# Designing an antibody Fv against the phosphocarrier protein HPr

Our target is HPr from Paenibacillus, or possibly one domain of it: MISKQIELRNEGGLHARPATFFAETAAKFEAAVTVTFKEKQVDGKRVIGLMRLGAKQGDVVTVTADGADEAAAMDSLESFLNRIDA

Our starting binder is an antibody Fv: VH: EVQLQQSGPGLVKPSQTLSLTCAISGDSVNNSFSVWNWIRQSPSRGLEWLGRTFYNGDQFNDYAVSVKSRITINPDTSKNQFSLQLNSVTPEDTAVYYCARAFLDPEDLNDDGGLDVWGQGTMVTVSS VL: QAVVTQPASVSGSPGQSITISCTGTSSDLGYYSYVSWYQQHPGKAPKLIIYENSKRPSGISYRFSGSKSGNTASLTISGLQAEDEANYYCSSVNFLLSFGGGTKVTVL

Folding the sequences together gives this model.
Amino acid sequence: MISKQIELRNEGGLHARPATFFAETAAKFEAAVTVTFKEKQVDGKRVIGLMRLGAKQGDVVTVTADGADEAAAMDSLESFLNRIDA
Amino acid sequence: EVQLQQSGPGLVKPSQTLSLTCAISGDSVNNSFSVWNWIRQSPSRGLEWLGRTFYNGDQFNDYAVSVKSRITINPDTSKNQFSLQLNSVTPEDTAVYYCARAFLDPEDLNDDGGLDVWGQGTMVTVSS
Amino acid sequence: QAVVTQPASVSGSPGQSITISCTGTSSDLGYYSYVSWYQQHPGKAPKLIIYENSKRPSGISYRFSGSKSGNTASLTISGLQAEDEANYYCSSVNFLLSFGGGTKVTVL
């Protein structure tokens, strides 16, 4: 299990298009992906859950990946959150 | 019991702004387990989701791609209501407009509870 | 824009079962999407009858059941009754909400 705190750099935070890309990226991996913000925890592979977190640009979320490909999942998700296209 | 009461004009001229209001009783527009939606229905296109607004530590709005450039949905916590503004209307915007609530399961934040409460509908005709 | 497809009409006799399908792509109606079903009688607002693929709200008859497999959701109405004659709409949500085109159910 890998867990990291990541600041949302993208303009949309974890909402709308960024939430969709995050969920689609997470869904490519076998590892379970969860995202936590202000004591709320959601499935990182489901767009609806990500949007309900209410995390916006500048907020810090905790991303957890747990599974055989957890390292690859975390690298991909962190890279996305740090360099999302405007 | 949650109820939604719609108000607004039924006739709008082309190029003008359509404005509707949905008053909420039995719930709060800023309830974090509720999502406030506008939907329209025409004989040719059936039901069409237009957008939503919801509060979860901040206010969020999402709009259908087809109307995103022309639509605004605003909550009003002091009046416990939310509004629809659709700019630059054409006769193709003629429809019955509904407001509706989606109730989100507090025990599973990944769930969408569907549109469980609907307003009565407002027929809006766009004509000169 | 998500597109989900329903048959235009389905008919059945009183007491029989009918099934209405709702089909989309994996992005519109895949594993991570939720499906709801709505019943609408003429002149009335839609009424939620199934949410989250298969759950019934309080007050909805057990004659209505929903399921989802692959990219297809299904609404089954068992013990068909005259009052079931209405239009039925599916909706799907992954990010944005989309409605199907509706299915007119006729009770023969």

The site on HPr combines helical residues (Ala16, Thr20, Ala23, Glu24, Val47 to Gly49, Met51 to Leu53), a strand from Lys40 to Asp43, and the loop residues His15, Lys45, Arg46, Gly54 and Lys56. Numbering runs sequentially along each chain, without an antibody scheme, and I label binder residues heavy or light.

Every structure here is a prediction, and every verdict on binding is computed from those structures, not measured. We begin with an Fv that the modelling cannot place reliably on HPr. Each round modifies the best design so far and is judged against it.

## Round 1: heavy N110D

Our first replacement, heavy N110D in CDR-H3, leaves predicted affinity about the same. Aspartate keeps the shape of asparagine and adds a negative charge. Neither version docks convincingly, so we have no contacts to compare, and we keep the starting design.

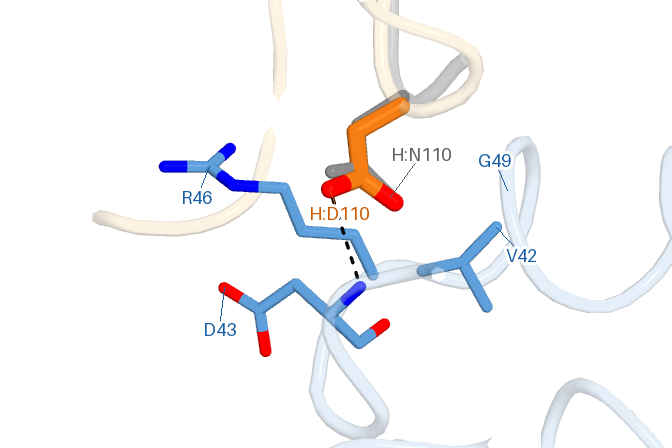
Heavy N110D is shown with target Val42, Asp43, Arg46 and Gly49, with the old side chain gray, the new one orange and the target's residues blue. Here and below, any dashes link polar atoms that lie close in one sampled model; the text counts only contacts that most of the models share.

## Round 2: heavy L109D

Next door, heavy L109D has a negative predicted effect. A greasy side chain gives way to a short, charged one, which could remove useful hydrophobic surface. With no dependable pose before or after, that is only a guess. Leucine stays.

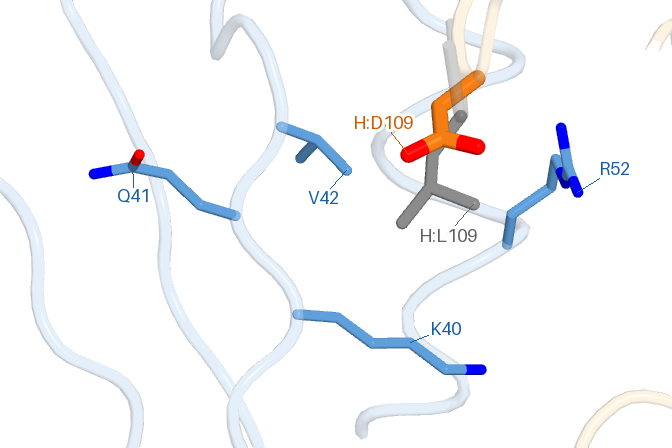
Heavy L109D is shown with target Lys40, Gln41, Val42 and Arg52.

## Round 3: heavy D58R and heavy N110P

With heavy D58R and heavy N110P together, predicted affinity is lower. One reverses a charge in CDR-H2, while the other constrains the CDR-H3 backbone and removes a hydrogen-bond donor. The pose remains uncertain and we cannot divide the blame, so both are dropped.

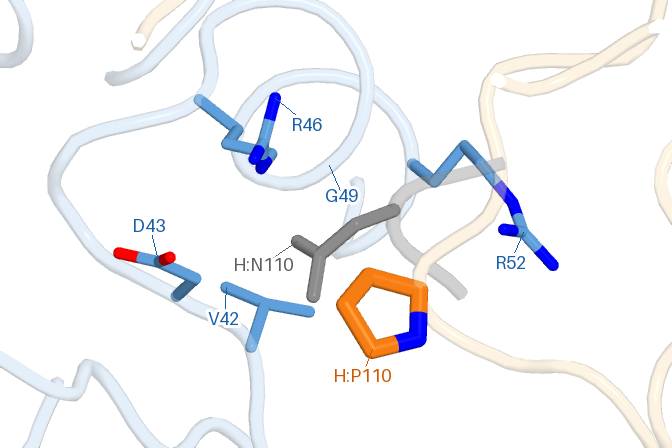
Heavy N110P is shown with target Val42, Asp43, Arg46, Gly49 and Arg52.

## Round 4: heavy D108A and heavy L109Y

Now we pair heavy D108A with heavy L109Y, and the predicted effect is negative. CDR-H3 loses an acid and gains an aromatic ring beside it. There is still no trustworthy interface to explain the result, and neither replacement is kept.

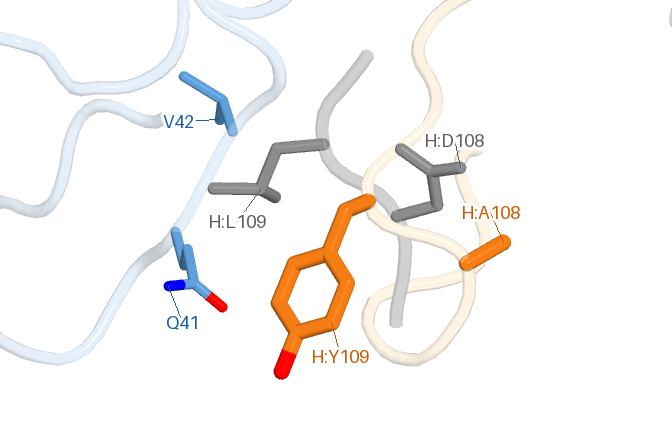
Heavy D108A and heavy L109Y are shown with target Gln41 and Val42, with the old binder laid onto the new pose.

## Round 5: heavy L109A and light Y32E

Combining heavy L109A with light Y32E in CDR-L1 lowers predicted affinity, again without a settled pose. Notice that every design that gives up heavy Leu109 has fared worse. That hints at a preference for leucine, although only the aspartate was tested alone. We stay with the starting design.

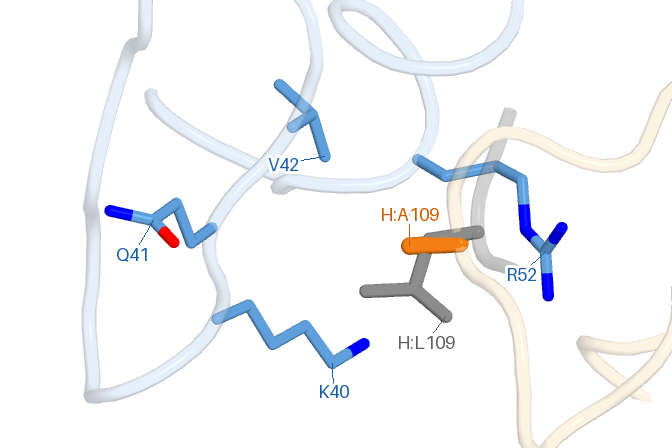
Heavy L109A is shown with target Lys40, Gln41, Val42 and Arg52.

## Round 6: heavy F54W and light N94Y

For heavy F54W with light N94Y, predicted affinity is far higher. Where we had no reliable contacts, we now have a defined complex. Heavy Trp54 in CDR-H2 rests against target Met51 and Arg52, and light Tyr94 in CDR-L3 lies against target Glu24 and Val47.

Both replacements enlarge the aromatic surface, and a plausible reading is that the rings cover the exposed methionine and valine, anchoring both chains. We cannot credit either one separately. The pair goes forward as the best design so far.

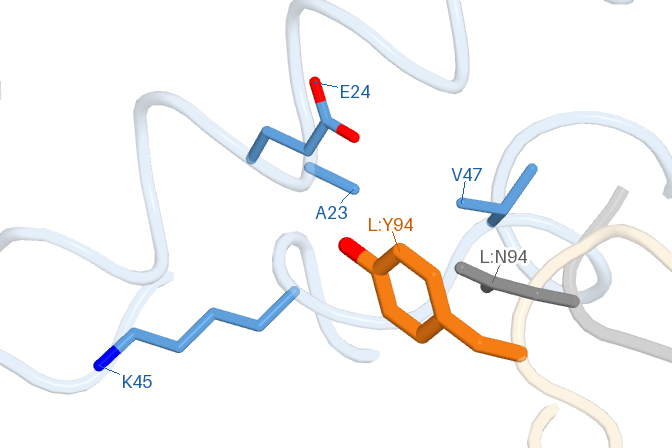
Light N94Y is shown with target Ala23, Glu24, Lys45 and Val47.

## Round 7: heavy L104E and heavy D105Q

Back in CDR-H3, heavy L104E and heavy D105Q have a strongly negative predicted effect. Heavy Leu104 lay against target Arg52, and the glutamate now forms salt bridges with that arginine and target Lys40. But heavy Gln105 makes no lasting contact, whereas the aspartate's backbone hydrogen-bonded to Arg52.

The whole pose moves. Heavy Val35, Asn56 and Phe60 pick up target Arg52, Leu53 and Gly54 respectively, while heavy Leu109 leaves target Lys40 and Arg52, and heavy Asn110 leaves target Val42. The new salt bridges apparently cannot pay for the disturbed loop. We discard both replacements.

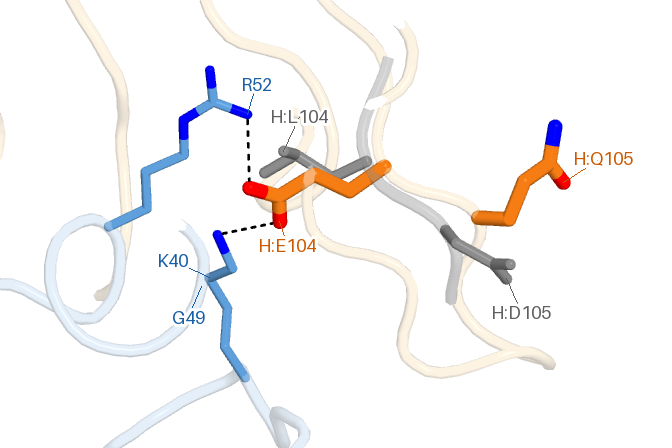
Heavy L104E and heavy D105Q are shown with target Lys40, Gly49 and Arg52, with the old binder laid onto the new pose.

## Round 8: heavy N110K

Predicted affinity is far lower with heavy N110K. The asparagine fits against target Val42 and Asp43 and hydrogen-bonds to the Asp43 backbone. With lysine, the complex no longer has a reliable pose. You might expect a positive charge to suit Asp43, but perhaps the longer side chain cannot fit along this strand. We keep asparagine.

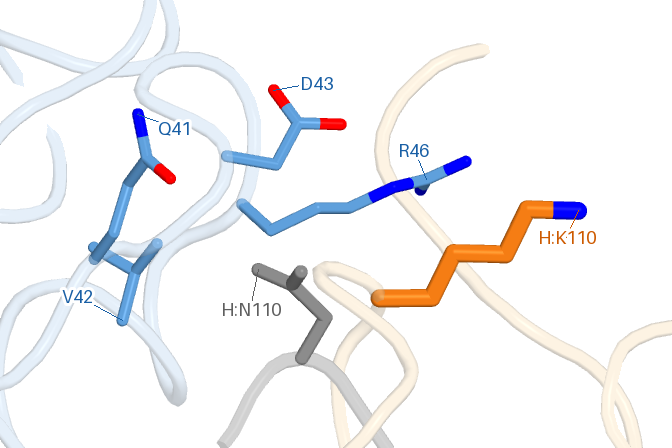
Heavy N110K is shown with target Gln41, Val42, Asp43 and Arg46.

## Round 9: light Y34W

In CDR-L1, light Y34W makes little difference to predicted affinity. Both rings lie against target Arg46, as aromatic rings often do with arginine. Light Tyr94 gains a hydrogen bond to the backbone of target Glu24, with no net benefit. Either ring seems adequate, and tyrosine remains.

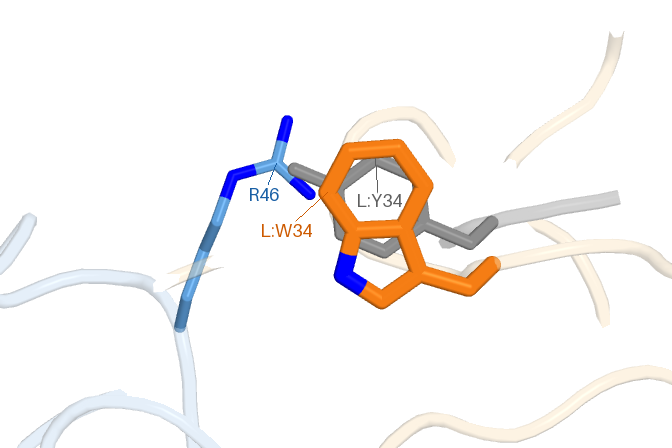
Light Y34W is shown with target Arg46.

## Round 10: heavy D58Q

The predicted effect of heavy D58Q is roughly neutral. The aspartate forms a salt bridge with target Lys56, while glutamine simply rests against that lysine. This suggests the charge pair contributes little, as is common when water competes for both partners. The best design so far is unchanged.

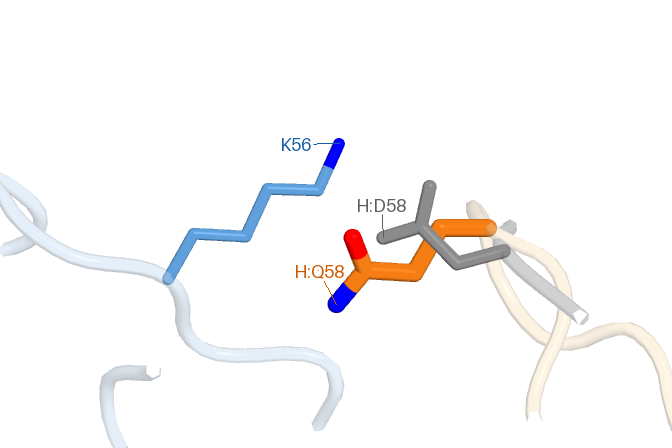
Heavy D58Q is shown with target Lys56.

## Round 11: heavy V35F

Moving to CDR-H1, heavy V35F gives higher predicted affinity. The valine has no consistent partner on HPr, but phenylalanine reaches target Ile48. Heavy Trp54 also trades its contact with target Arg52 for one with target His15. The likely gain is that a longer nonpolar side chain closes a gap over a hydrophobic residue. We carry this replacement forward.

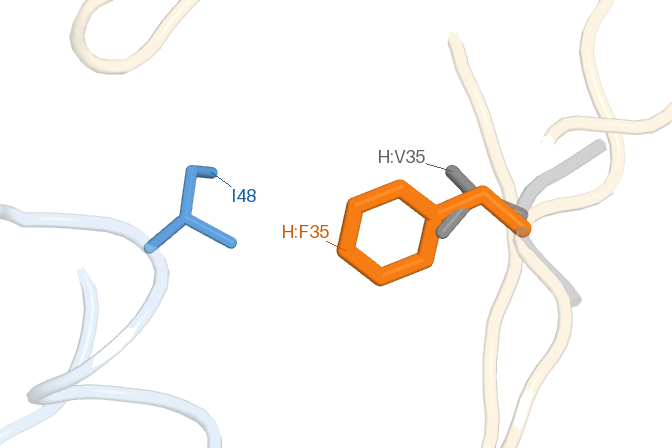
Heavy V35F is shown with target Ile48.

## Round 12: light F95Y

With light F95Y in CDR-L3, predicted affinity holds about level. Either ring sits against target Ala16, Val47 and Met51. The ring appears to do the work on this nonpolar patch, and the added hydroxyl finds no hydrogen-bond partner on HPr. Phenylalanine stays.

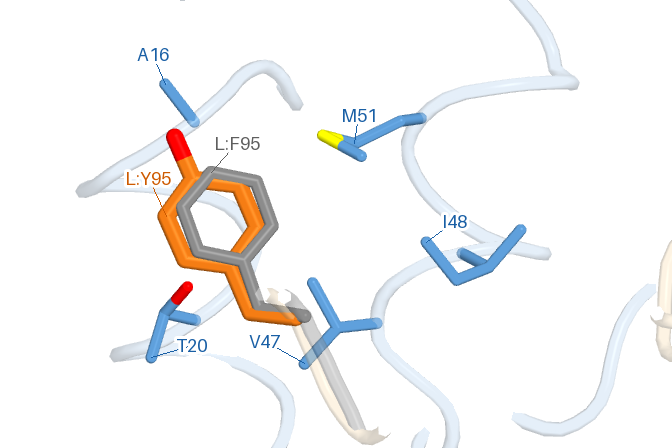
Light F95Y is shown with target Ala16, Thr20, Val47, Ile48 and Met51.

## Round 13: heavy L104R

Heavy L104R has a large negative predicted effect. Like leucine, the arginine touches target Arg52, but it brings two positive charges close together, and heavy Trp54 loses target His15. Repulsion is a reasonable explanation. Recall, though, that glutamate here also fared badly, albeit with a second replacement, so the position may simply prefer a nonpolar side chain. We retain leucine.

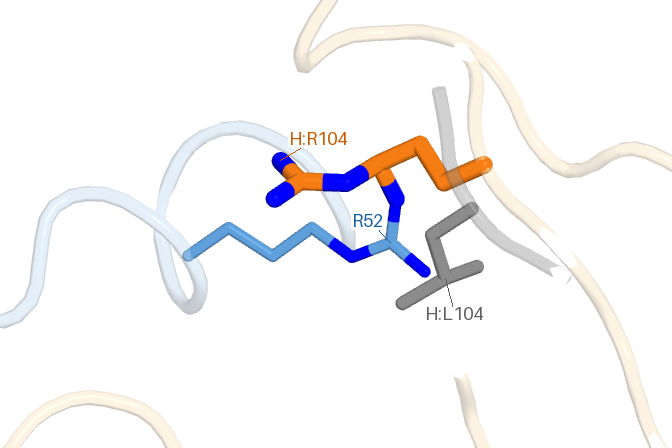
Heavy L104R is shown with target Arg52.

## Round 14: light Y32F

Removing one hydroxyl with light Y32F lowers predicted affinity. The tyrosine lies against target Ala27, Lys45 and Arg46, and its backbone hydrogen-bonds to Arg46. Phenylalanine keeps the first two partners but loses Arg46 entirely. Because the lost bond came from the backbone, the hydroxyl may act indirectly, by positioning the residue. Tyrosine is kept.

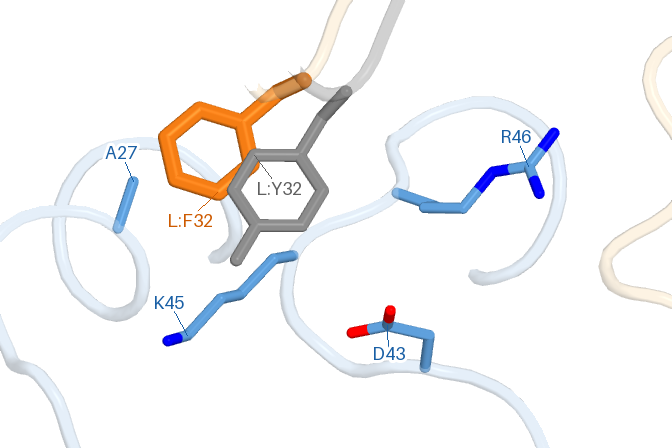
Light Y32F is shown with target Ala27, Asp43, Lys45 and Arg46.

## Round 15: heavy D111S

For heavy D111S in CDR-H3, the predicted effect is positive. The aspartate bonded to target Arg52 through its backbone, without forming a salt bridge. Serine makes a hydrogen bond to the same arginine, while light Tyr32 loses touch with target Ala27. A small, neutral hydroxyl may fit here more easily than a carboxylate that has no charged partner. This becomes the best design so far.

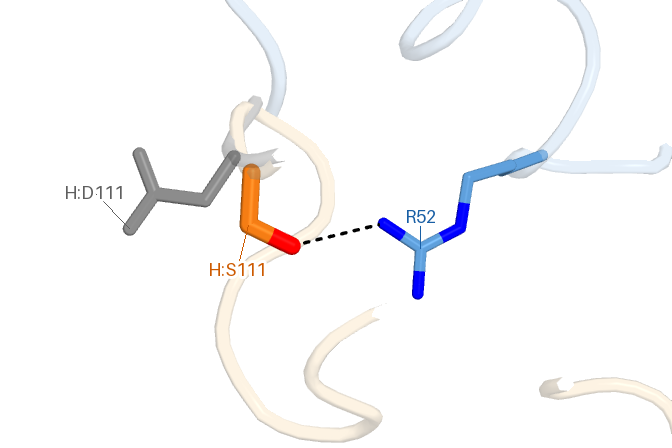
Heavy D111S is shown with target Arg52.

## Round 16: heavy N110Y

Heavy N110Y leaves predicted affinity far lower. Locally, little changes: tyrosine, like asparagine, touches target Val42, Asp43 and Arg46 and bonds to the Asp43 backbone. The losses are at its neighbors. Heavy Leu109 lets go of target Arg52 and Leu53, and heavy Ser111 loses its bond to Arg52.

Bulk probably displaces the loop, which would fit the lysine result and the earlier indifference to the similarly sized aspartate. We discard the tyrosine.

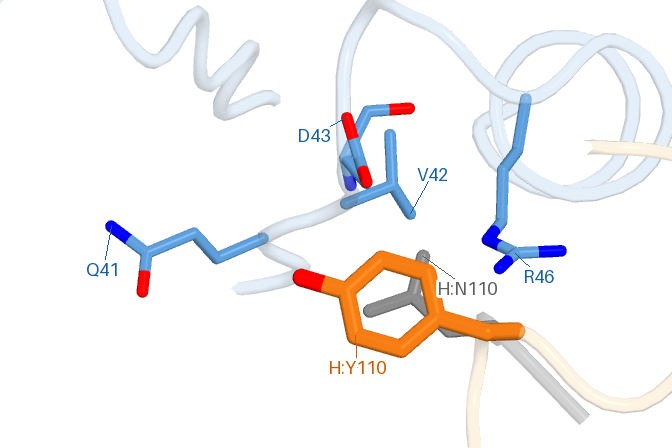
Heavy N110Y is shown with target Gln41, Val42, Asp43 and Arg46.

## The resulting design and what HPr wants

The overall best design comes from round 15 and carries heavy V35F, F54W and D111S with light N94Y. Its interface is confidently modelled, and its predicted affinity is far higher than at the start.

Here is its sequence: VH: EVQLQQSGPGLVKPSQTLSLTCAISGDSVNNSFSFWNWIRQSPSRGLEWLGRTWYNGDQFNDYAVSVKSRITINPDTSKNQFSLQLNSVTPEDTAVYYCARAFLDPEDLNSDGGLDVWGQGTMVTVSS VL: QAVVTQPASVSGSPGQSITISCTGTSSDLGYYSYVSWYQQHPGKAPKLIIYENSKRPSGISYRFSGSKSGNTASLTISGLQAEDEANYYCSSVYFLLSFGGGTKVTVL

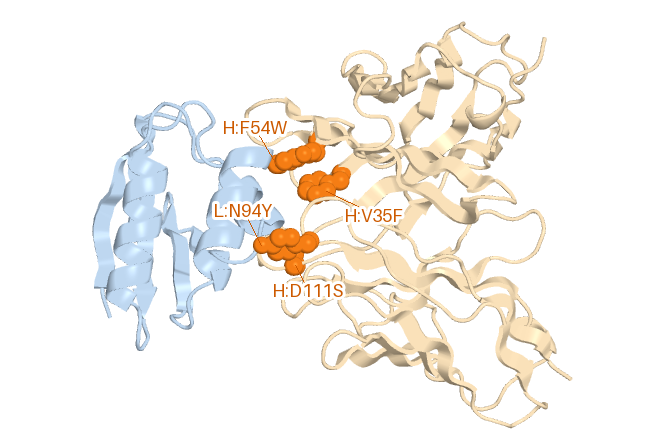
The whole final complex is shown with the target pale blue, the binder pale orange and the side chains that differ from the start as orange spheres.

So what do the predictions favor? First, they favor aromatic rings over the target's hydrophobic helical surface. Heavy Phe35 covers Ile48, heavy Trp54 covers Met51, light Tyr94 covers Val47, and light Phe95, or equally a tyrosine, spans Ala16, Val47 and Met51. Light Tyr94 also bonds to the backbone of target Lys45.

Second, they favor surrounding target Arg52 with nonpolar contacts and hydrogen bonds. Heavy Leu104 and Leu109 flank it, the backbones of heavy Asp105, Asp108 and Leu109 bond to it, and a small hydroxyl at heavy 111 joins in. Heavy Asn56 bonds to the target backbone at Met51 and Arg52.

Third, they favor a compact polar residue at heavy 110 against target Val42 and Asp43, with tyrosine at light 32 and an aromatic ring at light 34 holding target Arg46.

The predictions argue against bulk at heavy 110, charge at heavy 104, replacing heavy Leu109 and removing the hydroxyl of light Tyr32. And although this site is rich in lysine and arginine, the salt bridge from heavy Asp58 to target Lys56 looks optional. The modelled interface rewards a close fit more consistently than it rewards opposite charges.